Client: What chemical problem does this site on HxlR, an HTH-type transcriptional activator from Bacteroidota, pose?

Consultant: It mixes greasy helical surfaces with acidic and basic side chains, so a binder has to cover the former while accommodating the latter. The structures and every change in binding discussed here are computed, with no confirmation by measurement.

Client: The target sequence is: MRLLWFIIEGFQRPSELQRKIPGASSRVLNVQLKELENHELVEKIIYPVVPPKVEYFLTEFGKSLIPVIGAIGQWGDEHDQRLRTLIEKNIQP

The starting minibinder, with two helices, is: PSLEEEKIDAILDIIIAIITAIIAIKNAKKLGLSKKQVKALLGLAKTAIKTSLMILEELEEEEEAHQ

In the first round, with valine in place of Pro1 and alanine in place of Thr47, does it hold on as well?

Consultant: About as well, by prediction. The binder's tip loses touch with target Pro22, while alanine in helix 2 meets target Glu35 as threonine does. The starting sequence remains the working design.

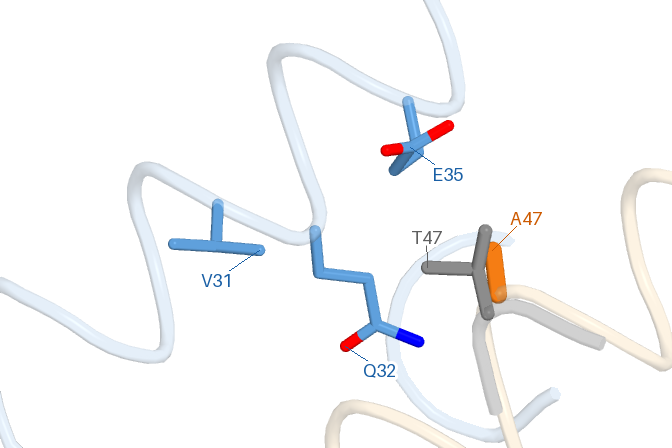
Alanine in place of Thr47 near target Val31, Gln32 and Glu35, with the old side chain gray, the new orange and target residues blue. Each close-up shows one of several predicted models, with close polar atoms joined by dashes; the discussion ignores those that don't recur across predictions.

Client: How is recognition altered by leucine in place of Ile11, arginine in place of Ile15, asparagine in place of Ala40 and glutamine in place of Leu59?

Consultant: Predicted recognition worsens greatly, and no reliable binding arrangement emerges. Both isoleucines, in helix 1, normally cover target Ile87, and Ala40 faces target Phe61. Polar groups may suit those greasy spots poorly, but no single change can be blamed.

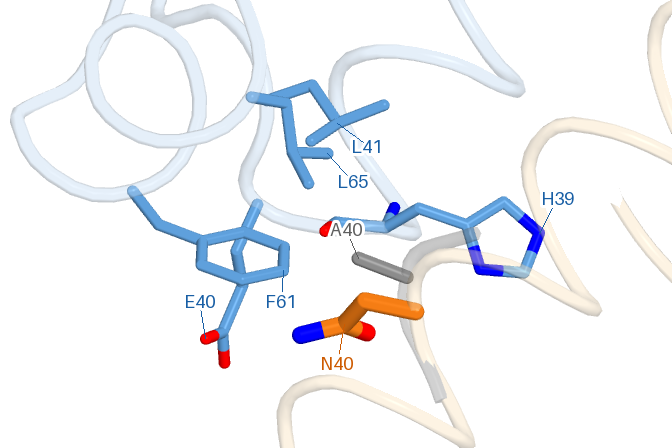
Asparagine in place of Ala40 near target His39, Phe61 and Leu65.

Client: Describe binding with asparagine in place of Asp13, aspartate in place of Ile16, leucine in place of Gln37 and arginine in place of Gly43.

Consultant: It is modelled as far weaker, again without a trustworthy placement. Asp13 normally pairs with target Arg2, Gln37 hydrogen-bonds to target Ser64, and Gly43 grazes target His39. Putting charge where Ile16 meets target Met1 and Trp75 is one plausible cost.

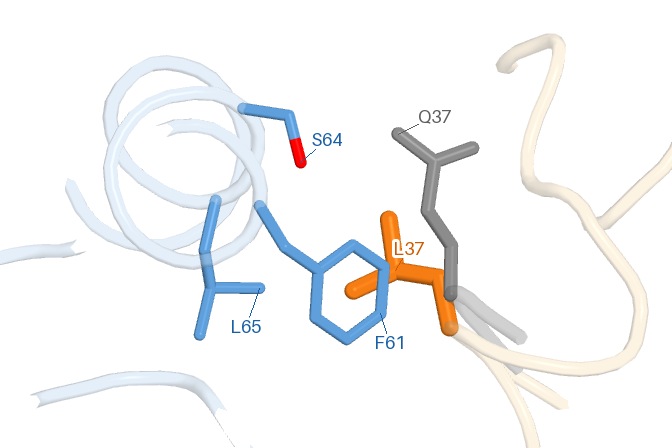
Leucine in place of Gln37 near target Phe61, Ser64 and Leu65.

Client: Does affinity improve with methionine in place of Glu6 and arginine in place of Leu12?

Consultant: Yes, predicted affinity improves, and this becomes the working design. Both lie in helix 1, and position 6 still touches target Gly23. Arginine trades leucine's contacts with target Leu83 and Ile87 for salt bridges to Asp77 and Asp80 and a hydrogen bond to Gly76's backbone. That pairing may outweigh repulsion from nearby target Arg84, though methionine could contribute too.

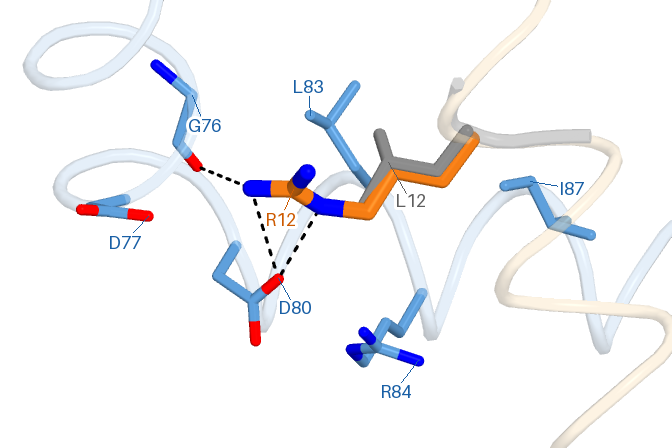
Arginine in place of Leu12 near target Gly76, Asp77, Asp80 and Arg84.

Client: What happens to recognition with glutamate in place of Asp13 and valine in place of Ile23?

Consultant: It looks essentially the same in the prediction, so neither is kept. In helix 1, glutamate exchanges a salt bridge with target Arg2 for hydrogen bonds to the Met1 and Arg2 backbone. Valine still reaches target Ile72.

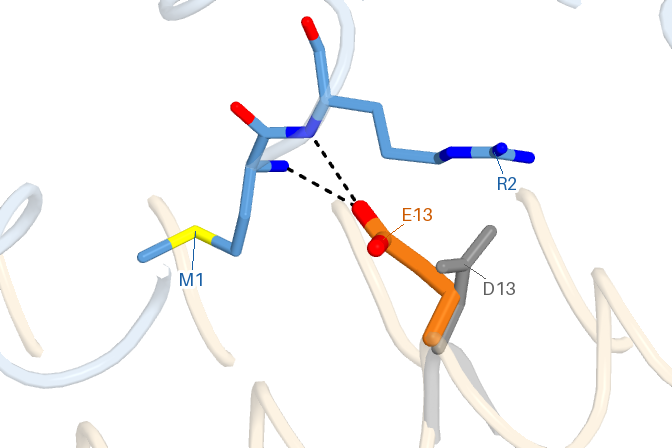
Glutamate in place of Asp13 beside target Met1 and Arg2.

Client: Does it hold as well with lysine in place of Glu4, alanine in place of Ile11, glycine in place of Ala40 and methionine in place of Ile55?

Consultant: Even better, by prediction, and all four enter the working design. Lysine, early in helix 1, newly reaches target Glu88, replacing a like charge with an opposite one. Alanine keeps target Ile87 but loses Ile91, glycine only skims target Phe61, and methionine covers target Gly23, Ala24 and Val28 as isoleucine does. The credit cannot be divided.

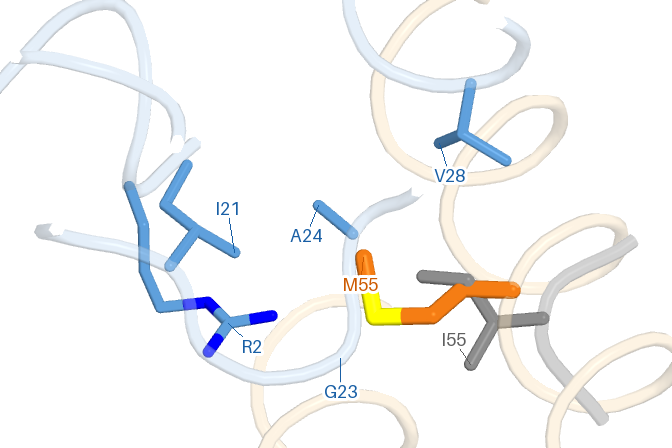
Methionine in place of Ile55 near target Gly23, Ala24 and Val28.

Client: How is recognition altered by leucine in place of Lys4 and alanine in place of Glu5?

Consultant: Predicted recognition is about unchanged, and the working design stays. Position 4 moves from target Glu88 to Gln92, while position 5 has no lasting contact either way. The lysine's charge therefore seems dispensable.

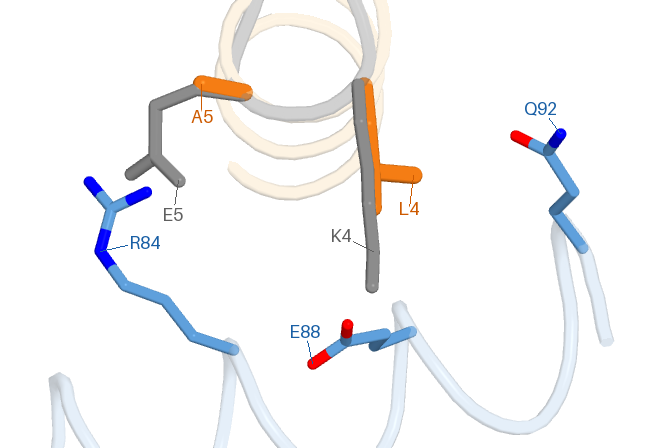
Leucine in place of Lys4 and alanine in place of Glu5 near target Glu88 and Gln92.

Client: Describe binding with glutamate in place of Asp13 and valine in place of Ile23 on this newer design.

Consultant: It is computed to bind much as the working design does, so neither is adopted. Either acid bonds to the backbone of target Met1 and Arg2, and either branched side chain meets target Ile72.

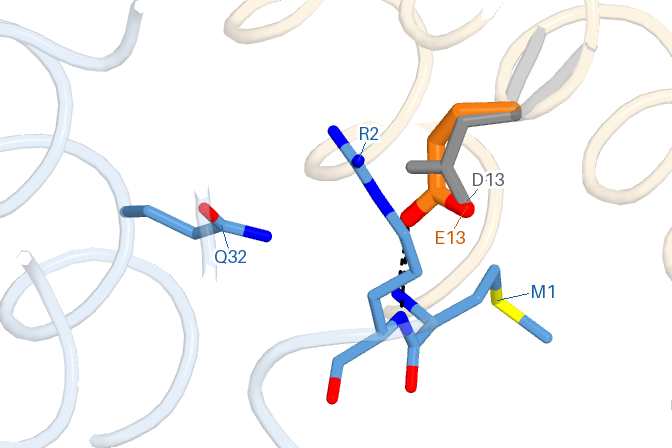
Glutamate in place of Asp13 near target Met1, Arg2 and Gln32.

Client: Does affinity improve with arginine in place of Lys50 and serine in place of Leu59?

Consultant: No, predicted affinity drops sharply. In helix 2, arginine preserves the salt bridge to target Glu35, and serine loses only a glancing touch on target Gly23. That explains little, although binder Asp13 also leaves target Met1. Leucine might support the binder's own fold.

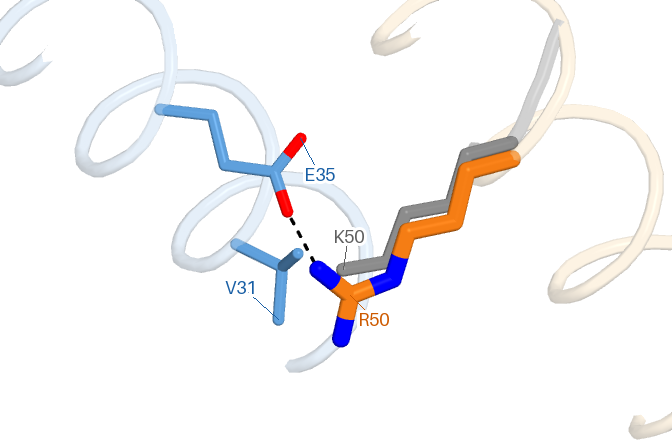
Arginine in place of Lys50 near target Val31 and Glu35.

Client: What happens to recognition with arginine in place of Lys36, leucine in place of Gln37, alanine in place of Gly40 and methionine in place of Glu58?

Consultant: Predicted recognition suffers. Along helix 2, arginine keeps the bridge to target Glu40, and alanine adds packing. However, leucine cannot hydrogen-bond to target Ser64, and methionine forfeits the links to target Ser25 and Arg27. Those polar losses may outweigh the extra packing.

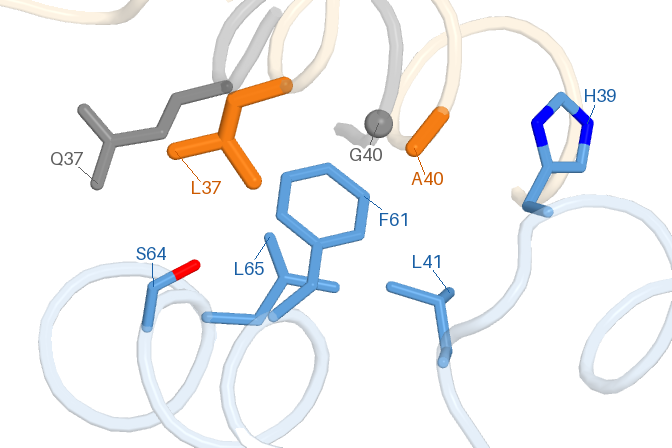
Leucine in place of Gln37 and alanine in place of Gly40 near target Phe61, Ser64 and Leu65.

Client: Does it hold as well with leucine in place of Ile16 and isoleucine in place of Ala48?

Consultant: About as well, by prediction, and neither is retained. Leucine keeps target Trp75 while swapping Met1 for Ile72 and Gly76. From helix 2, isoleucine touches target Met1 as alanine does. This patch apparently accepts several hydrophobic shapes.

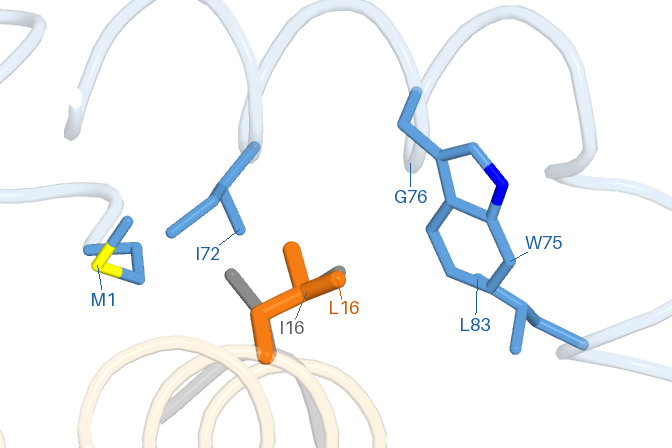
Leucine in place of Ile16 near target Met1, Ile72 and Trp75.

Client: How is recognition altered by valine in place of Ile16 and glutamine in place of Thr51?

Consultant: It worsens in the prediction. The shorter valine no longer reaches target Trp75. Glutamine, in helix 2, trades target Val31 for Val28 and hydrogen-bonds to Gln32. Uncovering the tryptophan is a plausible cause, though not an isolated one.

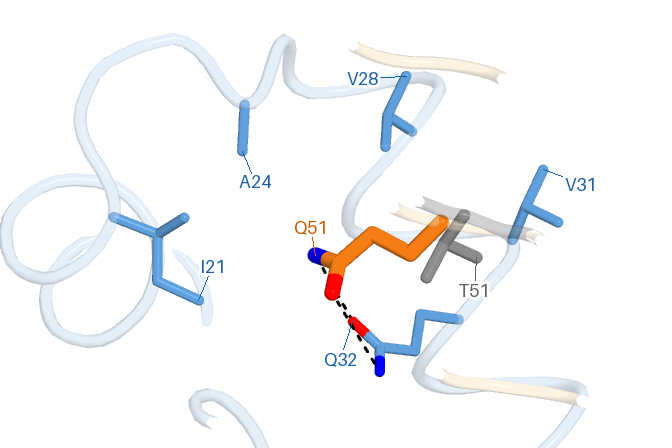
Glutamine in place of Thr51 near target Val28, Val31 and Gln32.

Client: Describe binding with threonine in place of Met6, tyrosine in place of Ala11, tyrosine in place of Asp13 and leucine in place of Met55.

Consultant: It is modelled as much weaker. Threonine loses target Pro22, and leucine only brushes the target's Gly23, Ala24 and Val28. Tyr13 hydrogen-bonds to target Arg2 but gives up the acid's hold on the backbone. Tyr11 reaches target Ile91, apparently too little compensation.

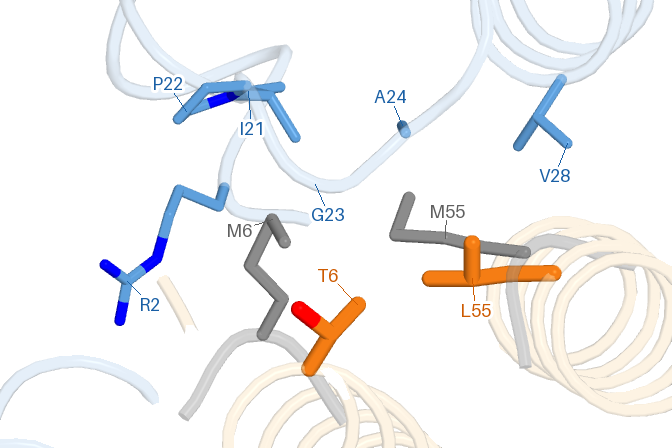
Leucine in place of Met55 and threonine in place of Met6 near target Pro22, Gly23 and Val28.

Client: Does affinity improve with histidine in place of Thr47 and threonine in place of Leu59?

Consultant: No, predicted affinity falls steeply. Histidine hydrogen-bonds to target Glu35 but leaves Gln32 and Leu36, and binder Asp13 loses its backbone bonds. Position 59 slips away from target Gly23. Every polar replacement for Leu59 so far accompanies a large drop, though always alongside other changes.

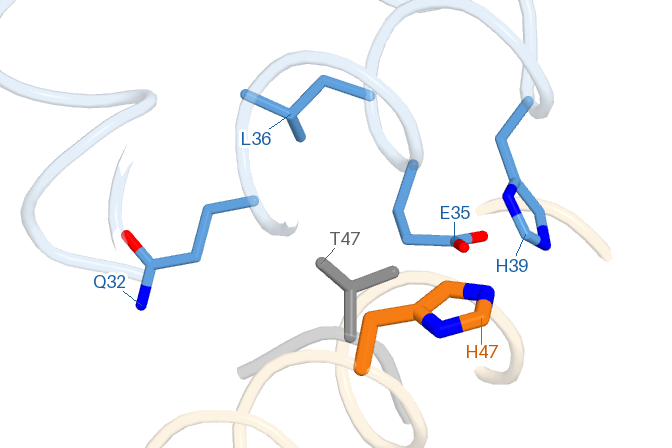
Histidine in place of Thr47 near target Gln32, Glu35 and Leu36.

Client: What happens to recognition with isoleucine in place of Leu33 and asparagine in place of Thr47?

Consultant: Predicted recognition suffers. Isoleucine, in the loop between helices, makes scant contact with target Val68, which leucine covers. Asparagine bonds to target Gln32's backbone but loses Leu36. Either loss of hydrophobic contact could matter.

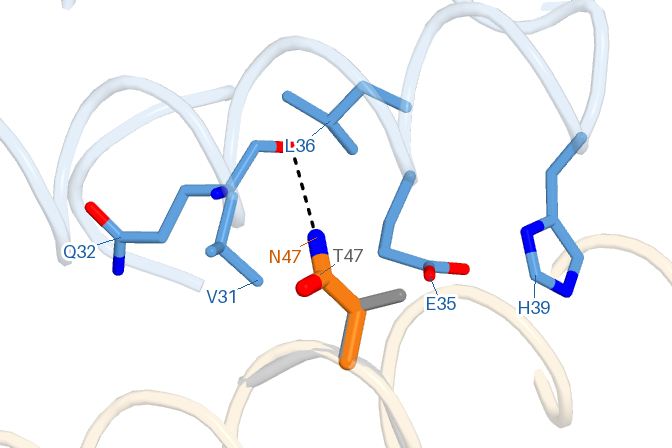
Asparagine in place of Thr47 near target Gln32, Glu35 and Leu36.

Client: Does it hold as well with valine in place of Ala48 and asparagine in place of Ser52?

Consultant: Even better, by prediction, and both join the working design. In helix 2, valine stays against target Met1, while asparagine hydrogen-bonds to target Arg2, where serine has no stable partner. That bond is a plausible reason, but the changes come together.

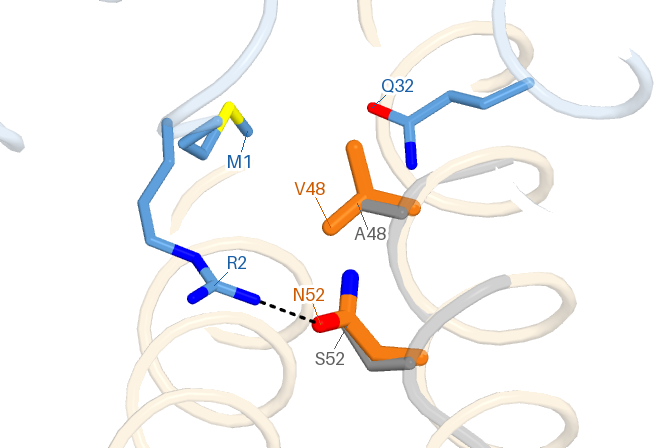
Valine in place of Ala48 and asparagine in place of Ser52 near target Met1 and Arg2.

Client: Which design is best overall?

Consultant: That one, predicted to bind far better than the start, with a confidently modelled interface. It carries Lys4, Met6, Ala11, Arg12, Gly40, Val48, Asn52 and Met55.

Its sequence is: PSLKEMKIDAARDIIIAIITAIIAIKNAKKLGLSKKQVKGLLGLAKTVIKTNLMMLEELEEEEEAHQ

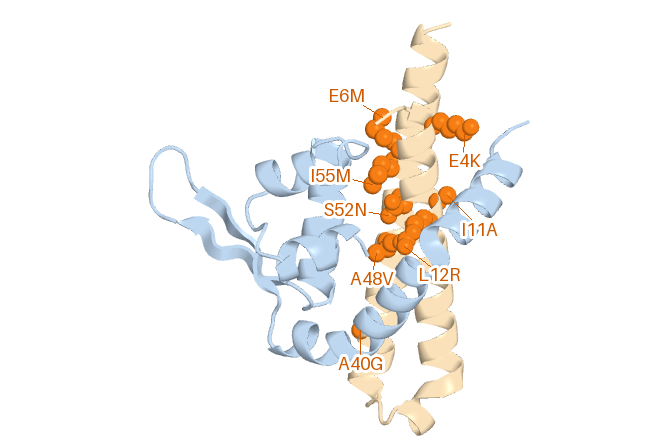
The whole final complex, with the target pale blue, the binder pale orange and side chains differing from the start as orange spheres.

Client: What does this target want from a binder?

Consultant: The predictions favor a hydrophobic centre with matched polar partners around it. Binder Ile15, Ile16, Ile19, Leu41 and Leu44 cover target Ile87, Trp75, Ile72, Leu65 and Met1. Position 16 seems to need enough length to reach the tryptophan, while methionine suits position 55 against target Gly23 to Val28.

Around that centre, they favor arginine at 12 for target Asp77 and Asp80, an acid at 13 for the backbone of the target's first residues, and asparagine at 52 for its Arg2. Gln37 and Glu58 are worth keeping for target Ser64, Ser25 and Arg27. Positions 4, 5, 23 and 48 tolerate some variation.

Because the changes come in groups, the warnings are inferences. The predictions favor avoiding charge at 15 or 16, larger polar side chains at 47, and polar replacements for Leu59, even though it hardly touches the target.